Engineer: The target is a RidA family protein from an Alphaproteobacteria bacterium: MRRSVIERLSPEGLYKLRDAGGRAYPQVIRVSQGTQIYLSGLVAVDADGNLIGENDMAAQATAVYENIGRVLAVVGAGPGNAVSCKVFATDLDSYRQHGSSVAGAFFGGSRPTSTVVEVIRLADPRYLIDVQVIAVVDRE

The starting binder is a 112-residue nanobody: EVQLVESGGGLVQAGGSLRLSCVASGITFTEPLNAWYRQPPGNERDWVATIFPRVVADADSVKGRFTVSRDNAKNTLYLQMNSLEPEDTATYYCWDMKHKIWGQGTLVTVSS

Here is the predicted structure of the unmutated complex.
Amino acid sequence: MRRSVIERLSPEGLYKLRDAGGRAYPQVIRVSQGTQIYLSGLVAVDADGNLIGENDMAAQATAVYENIGRVLAVVGAGPGNAVSCKVFATDLDSYRQHGSSVAGAFFGGSRPTSTVVEVIRLADPRYLIDVQVIAVVDRE
Amino acid sequence: EVQLVESGGGLVQAGGSLRLSCVASGITFTEPLNAWYRQPPGNERDWVATIFPRVVADADSVKGRFTVSRDNAKNTLYLQMNSLEPEDTATYYCWDMKHKIWGQGTLVTVSS
Repeated sequence: MRRSVIERLSPEGLYKLRDAGGRAYPQVIRVSQGTQIYLSGLVAVDADGNLIGENDMAAQATAVYENIGRVLAVVGAGPGNAVSCKVFATDLDSYRQHGSSVAGAFFGGSRPTSTVVEVIRLADPRYLIDVQVIAVVDRE
Repeated sequence: EVQLVESGGGLVQAGGSLRLSCVASGITFTEPLNAWYRQPPGNERDWVATIFPRVVADADSVKGRFTVSRDNAKNTLYLQMNSLEPEDTATYYCWDMKHKIWGQGTLVTVSS
């Protein structure tokens, strides 16, 4: 049996971390080898830079995770390769209510470490959410 | 009505193969992302493989054993599973992220 390159850990003696939908995510991920893939913070725009889902957190979150999926696929990675996910939202209650479930479905049971924070503004006032992912692909 | 329907699951011995199909009706599979996920007994759904034009990505646990493909004329996504292991026992789902739709799932049981 091949040893896993990505070890997702919830150490004994620590409180279990859960997202808004009650889904557990790891406090620690240990990566033993592989190619590190760093994504820019992605937002809800199409290939031409047009906003998807104006004033609509659910639509913007969906578009952001679609964009993450596209970028990962180009470099031979998928949701299970993600090791870190940072979410920057302009309205955290809205993200928890309308966006967190999109992330949950996207990552499934192989969740990255997670940070979700509220910010005053993003690069464009119409952006409600920006998500930055780090992934690892085992190439050897 | 809009549906994704998986088929092709069943009982198979370790080392065997199965081919799963997922037929879409009421929608066309949208580019760029169609994926297979699986849910082992007592666990949550987890990513297996994604197809994107010209690129396929798969989870480490199935690397080299599973092949995802799509036939646009038949509006069907496939998962070819080879060298099956008992750890592959799960309900397999196809996923269309844009329409936020899952199939009902097809059970694969791999006996030792």

Where do they meet?

Analyst: On target helices that include Glu66, Gly69, Arg70, Ala73 and Phe106, and on loops spanning Gly76 to Gly78 and Gly108 to Arg111. The binder's CDR loops mainly cover the helices. Its framework residues Glu44, Arg45 and Asp46 make polar contacts with target Gly109 to Arg111, while its Trp47 lies against target Gly78 to Gly80. Numbering is sequential along each chain, without an antibody scheme. All the structures and outcomes here are computed, and none is a laboratory measurement.

Engineer: Should I prioritize Lys100Gln when choosing which binders to make?

Analyst: Yes, predicted binding rises, and the change is carried forward. In CDR3, Lys100 rests against target Thr62, whereas glutamine only grazes target Thr62 and Val102. Binder Trp95 also gains contact with target Ala105. The shorter, neutral side chain may help by letting neighbouring residues settle onto the target.

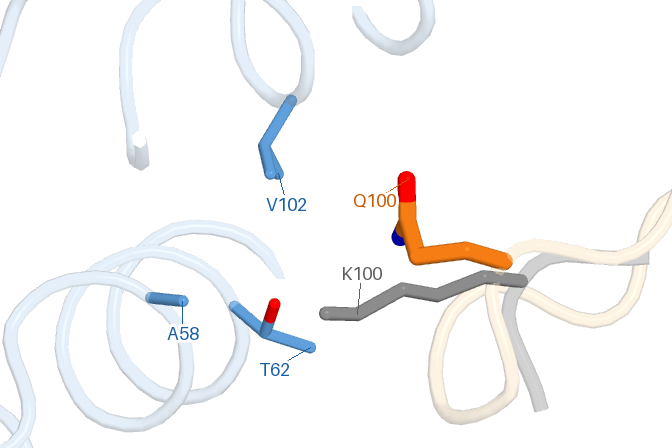
Lys100Gln, with the old side chain in gray, the new one in orange, and target Ala58, Thr62 and Val102 in blue. Each close-up shows one of several predicted models, with close polar atoms joined by dashes; the text counts only contacts that most of the models share.

Engineer: What would you anticipate from Leu33Glu with Thr50Val?

Analyst: A decline in predicted binding, so neither is kept. Leu33 in CDR1 touches target Glu66 and Gly69. Glutamate forms a salt bridge with target Arg70 but also sits near the negative Glu66, and that repulsion may outweigh the gain. Binder position 50 just brushes target Pro79 either way, though its share of the loss cannot be separated.

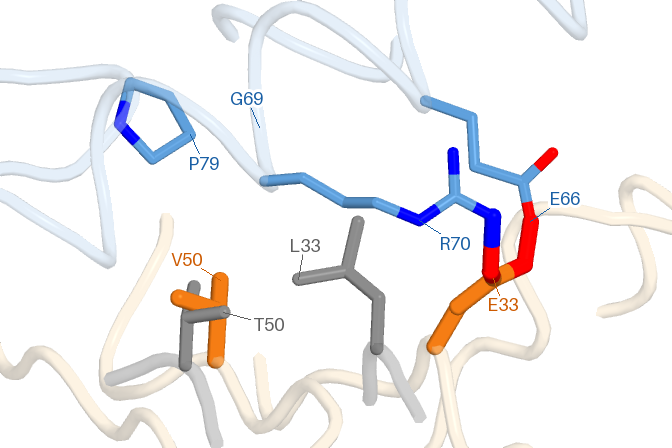
Leu33Glu and Thr50Val with target Glu66, Gly69, Arg70 and Pro79.

Engineer: Pro32Ile with Leu33Gly: keep or toss, binding-wise?

Analyst: Toss, as modelled binding worsens greatly. Beforehand, binder Pro32 grazes target Arg70 and Leu33 covers target Glu66 and Gly69. The variant cannot be placed reliably, so there are no new contacts to read. Removing a proline and adding a glycine both free the backbone, which could leave CDR1 too flexible.

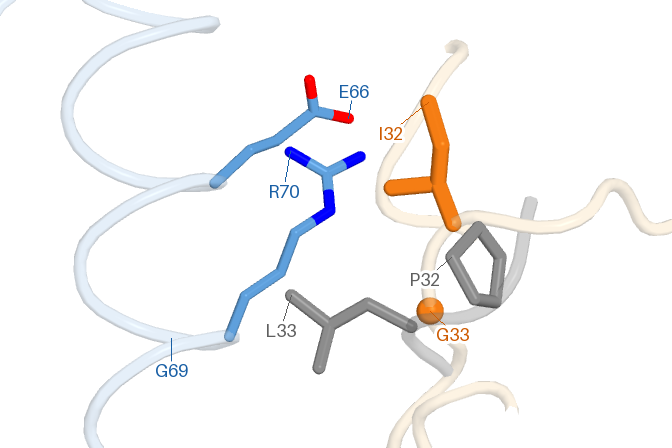
Pro32Ile and Leu33Gly with target Glu66, Gly69 and Arg70.

Engineer: Does Phe52Gln reduce binding to the target?

Analyst: Yes, it is predicted to reduce it sharply, so Phe52 stays. This CDR2 ring lies across target Arg70, Ala73 and Val74, and with glutamine no dependable binding pose emerges. A flexible amide probably cannot replace a broad, flat surface against that helix.

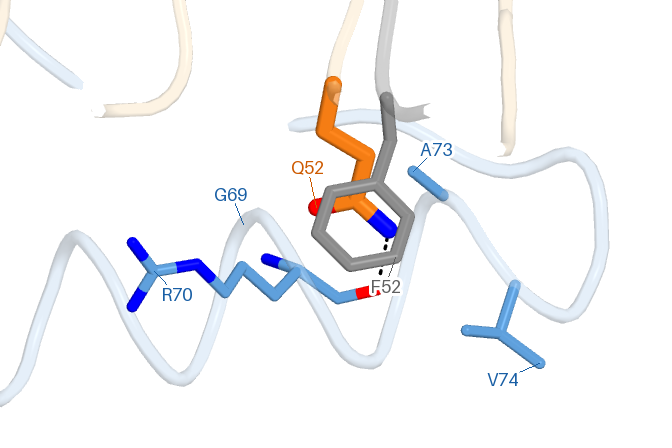
Phe52Gln with target Gly69, Arg70, Ala73 and Val74.

Engineer: Does the variant with Ala57Trp and Gln100Phe bind less well than the best design so far?

Analyst: Yes, far less well in the prediction, and both are dropped. Binder Ala57 in CDR2 fits against target Gly76 and Ala77, while Gln100 skims target Thr62 and Val102. The variant's placement is uncertain. Tryptophan may be too bulky so near the target's backbone, but the phenylalanine could also be responsible.

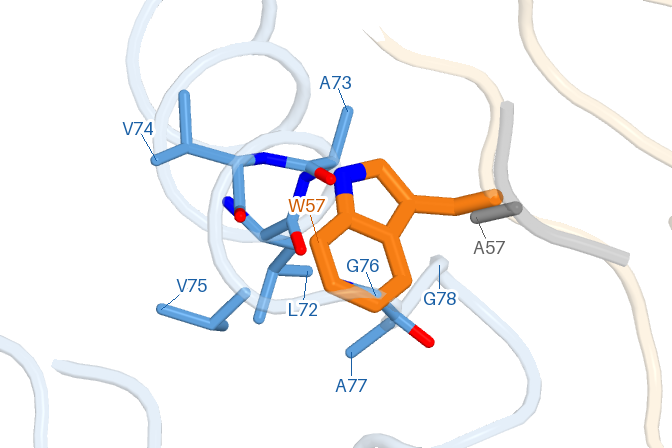
Ala57Trp with the target stretch from Leu72 to Gly78.

Engineer: How does Leu33Pro alter the way the binder recognises the target?

Analyst: Predicted recognition improves, making this the best design so far. Proline keeps leucine's contact with target Glu66 but gives up Gly69, which binder Phe52 now covers. Binder Ala57 loses its packing against target Gly76. Two consecutive prolines may stiffen CDR1, and the more compact residue may leave room for the Phe52 ring.

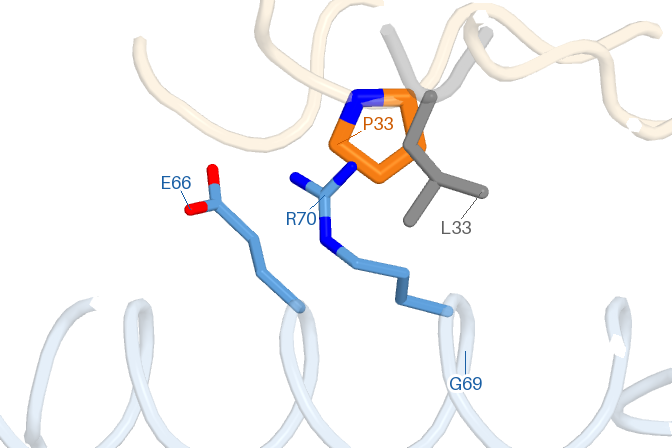
Leu33Pro with target Glu66, Gly69 and Arg70.

Engineer: Should I put Phe52Met high among the binders to make?

Analyst: No, deprioritize it, because computed binding falls steeply. Methionine still reaches target Arg70 and Ala73 but misses Gly69. Binder Pro32 gains a backbone hydrogen bond to target Arg70, and binder Ala57 regains target Gly76, without making up the loss. Glycine has no side chain, so the helix is likely flat there and better suited to a ring.

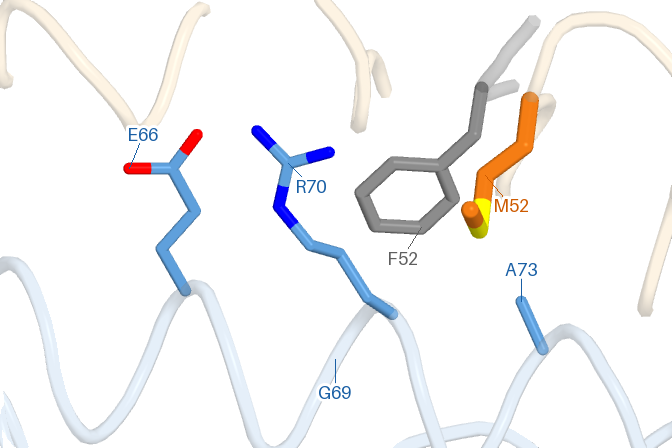
Phe52Met with target Glu66, Gly69, Arg70 and Ala73.

Engineer: What outcome would you expect from Pro33Arg with Phe52Tyr?

Analyst: A predicted decline, so the pair is set aside. Where proline simply touches target Glu66, arginine adds a salt bridge, but it also approaches the positive target Arg70. Tyrosine keeps the ring's contacts and adds hydrogen bonds to the backbone of target Gly69 and Arg70. Charge repulsion or the loss of proline's rigidity may outweigh those bonds, though this round cannot apportion the blame.

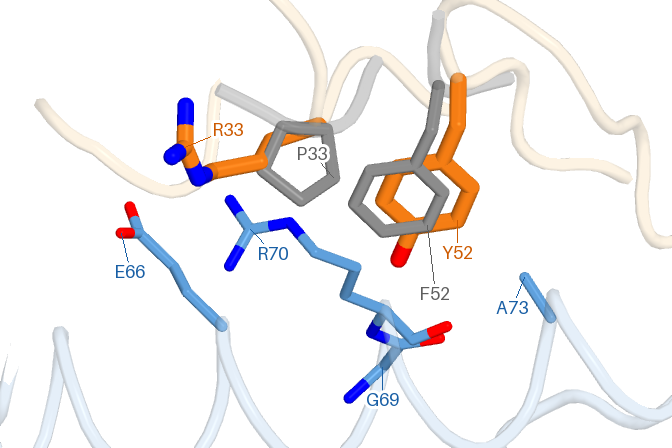
Pro33Arg and Phe52Tyr with target Glu66, Gly69, Arg70 and Ala73.

Engineer: Pro33Leu with Val55Ile: keep or toss?

Analyst: Toss, since binding is expected to worsen. In CDR2, isoleucine extends valine's contact with target Ala73 to Val74. Leucine lies on target Gly69 and Arg70 instead of proline's Glu66, and binder Phe52 loses Gly69. That fits the earlier preference for proline, although the isoleucine is not tested alone.

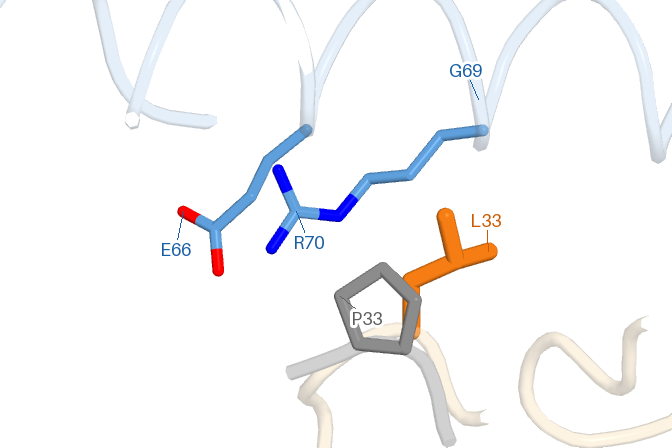
Pro33Leu with target Glu66, Gly69 and Arg70.

Engineer: Do Val55His and Lys98Arg together reduce binding?

Analyst: No, they increase predicted binding, and both are carried forward. In CDR3, Lys98 only leans on target Glu66, whereas arginine forms a salt bridge with it, despite nearing target Arg70. Histidine keeps valine's contact with target Ala73 and adds Val74. The charge pairing, the wider contact or both could account for the gain.

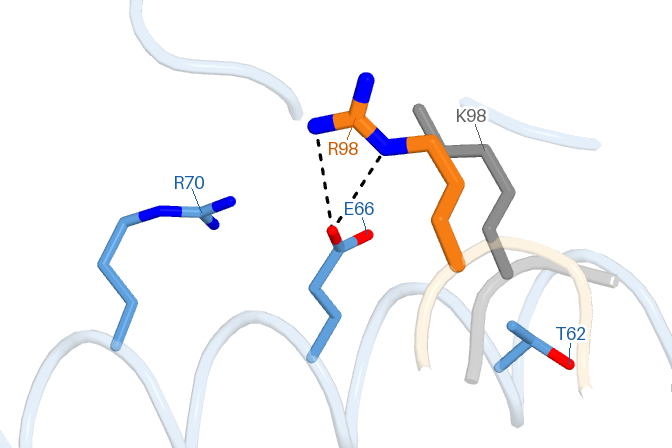
Lys98Arg with target Thr62, Glu66 and Arg70.

Engineer: With Phe52Tyr and His55Asn, does the binder hold the target less well than the best design so far?

Analyst: No, it is modelled to bind better, and both changes stay. Tyrosine preserves the packing against target Gly69, Arg70 and Ala73 while hydrogen bonding to the backbone of the first two. Asparagine keeps target Ala73 but lets go of Val74. The added hydroxyl is a plausible source of the gain, though it is not isolated. This also suggests that Pro33Arg is the liability in the earlier tyrosine pairing.

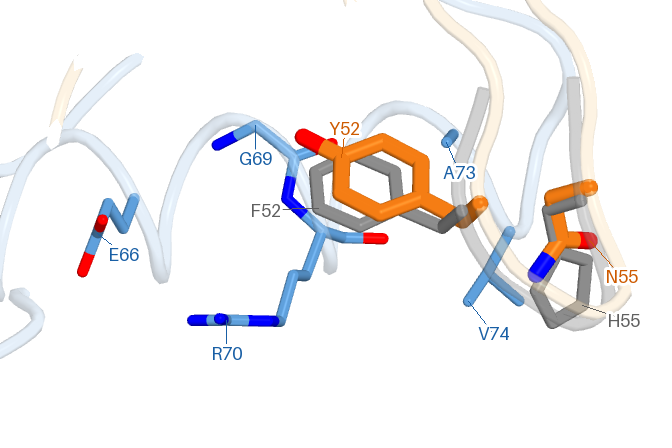
Phe52Tyr and His55Asn with target Gly69, Arg70, Ala73 and Val74.

Engineer: How do Asn55Ser and Ala57Asp affect recognition?

Analyst: Predicted recognition becomes much worse, so neither is kept. Binder Asn55 sits on target Ala73, and Ala57 lightly touches target Gly76 to Gly78. The variant has no trustworthy pose. Aspartate may be pressing a charge against a loop with no positive side chain to receive it, but the serine could contribute too.

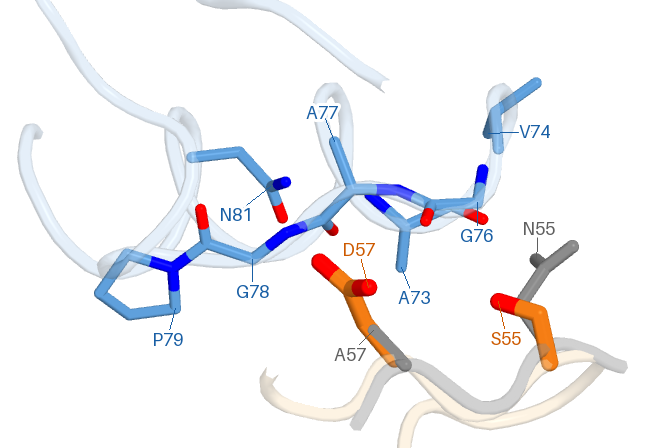
Asn55Ser and Ala57Asp with target Ala73, Gly76, Ala77 and Gly78.

Engineer: Should I prioritize Glu31Asn?

Analyst: There is no particular reason to, as predicted binding is about unchanged, and Glu31 stays. This CDR1 glutamate forms a salt bridge with target Arg70 while lying near target Glu66. Asparagine makes no lasting contact. Losing an attraction and a repulsion together may roughly cancel out.

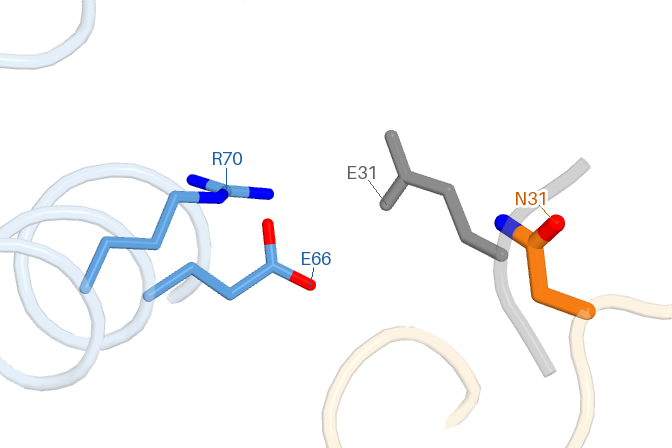
Glu31Asn with target Glu66 and Arg70.

Engineer: What would you anticipate with Val56Ile and Ala57Gly in the binder?

Analyst: Essentially no change in computed binding, so neither is adopted. Val56 has no stable contact, and isoleucine only skims target Ala73 and Gly76. Glycine, like alanine, just brushes the target loop. Binder Trp47 gains target Ala77 and binder Asn55 gains target Val74, perhaps offsetting the loss of binder Tyr52's hydrogen bond to target Gly69.

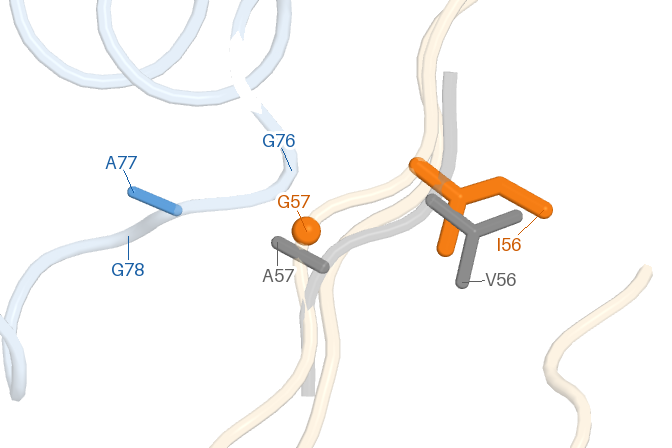
Val56Ile and Ala57Gly with target Gly76, Ala77 and Gly78.

Engineer: Val56Ile with Met97Ile: keep or toss?

Analyst: Either, since predicted binding holds about level, and the best design so far stands. At binder position 97, both side chains touch target Tyr65 and Glu66, but isoleucine trades Phe106 for Val102. Ile56 grazes target Gly76. Binder Trp102 gains target Ala105, while binder Tyr52 again loses its bond to target Gly69. The patch under position 97 seems to accept either hydrophobic shape.

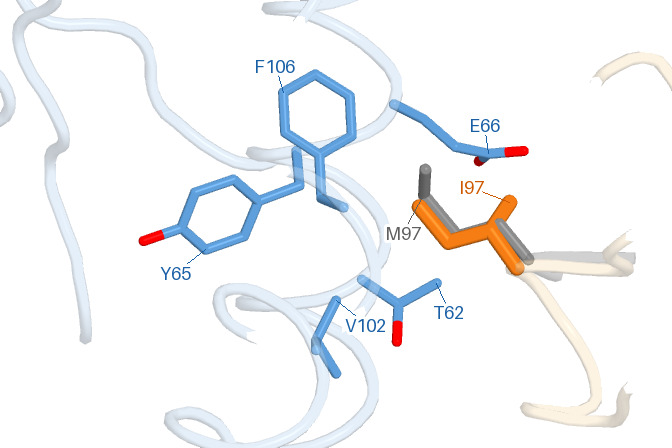
Met97Ile with target Tyr65, Glu66, Val102 and Phe106.

Engineer: Do Tyr52Ser and Asn55Ser reduce binding?

Analyst: Yes, by a large predicted margin, and both are discarded. Ser52 scarcely reaches target Ala73, giving up the tyrosine's packing and both hydrogen bonds. Ser55 bonds to the backbone of target Ala73 in place of asparagine's packing, and binder Pro33 gains target Arg70. The missing ring is the likelier cause, given the other results at position 52, although Asn55Ser appears only in pairs that fare badly.

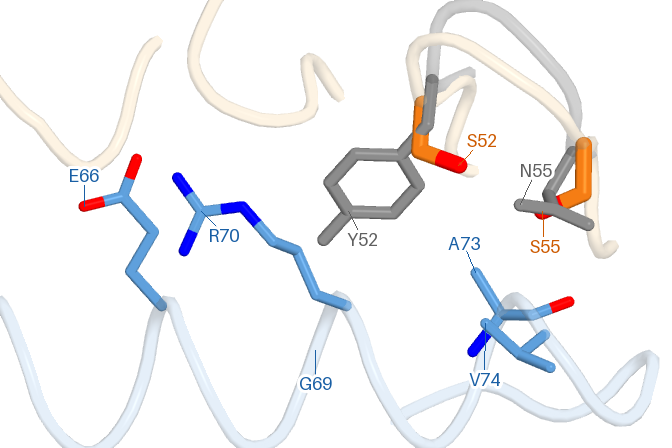
Tyr52Ser and Asn55Ser with target Gly69, Arg70, Ala73 and Val74.

Engineer: Which design comes out best overall?

Analyst: The one carrying Leu33Pro, Phe52Tyr, Val55Asn, Lys98Arg and Lys100Gln. It is predicted to bind far better than the start, with a confidently modelled interface: EVQLVESGGGLVQAGGSLRLSCVASGITFTEPPNAWYRQPPGNERDWVATIYPRNVADADSVKGRFTVSRDNAKNTLYLQMNSLEPEDTATYYCWDMRHQIWGQGTLVTVSS

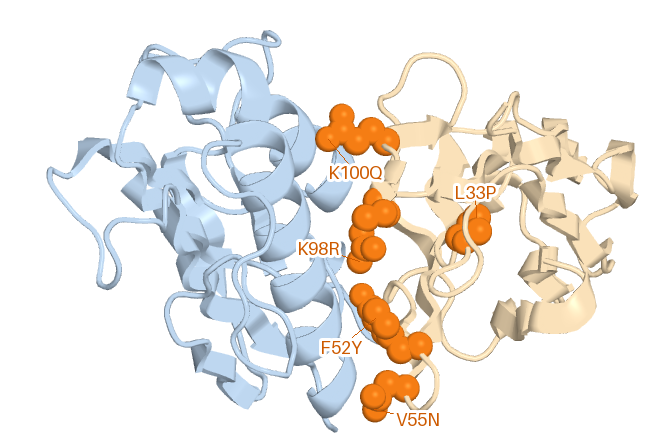
The final complex, with the target in pale blue, the binder in pale orange and side chains that differ from the start as orange spheres.

Engineer: What does this target want from a binder?

Analyst: Above all, the predictions favor an aromatic ring at binder position 52, lying over target Gly69, Arg70 and Ala73, with tyrosine adding backbone hydrogen bonds. Every variant without that ring fares far worse. They also favor proline at binder position 33 and glutamine over lysine at 100. Position 97 accepts hydrophobic methionine or isoleucine, while Arg98, facing target Glu66, and Asn55, on target Ala73, have support only from paired changes.

The binder's Tyr37 and Trp95 meet target Phe106, and its residues 44 to 47 hold the target's glycine-rich stretches, though no round tests them. The predictions favor keeping position 57 small and uncharged, with the caveat that its variants all carry a second change. They also argue against either charge at binder position 33, where target Glu66 and Arg70 lie so close together that a salt bridge to one brings a like charge near the other.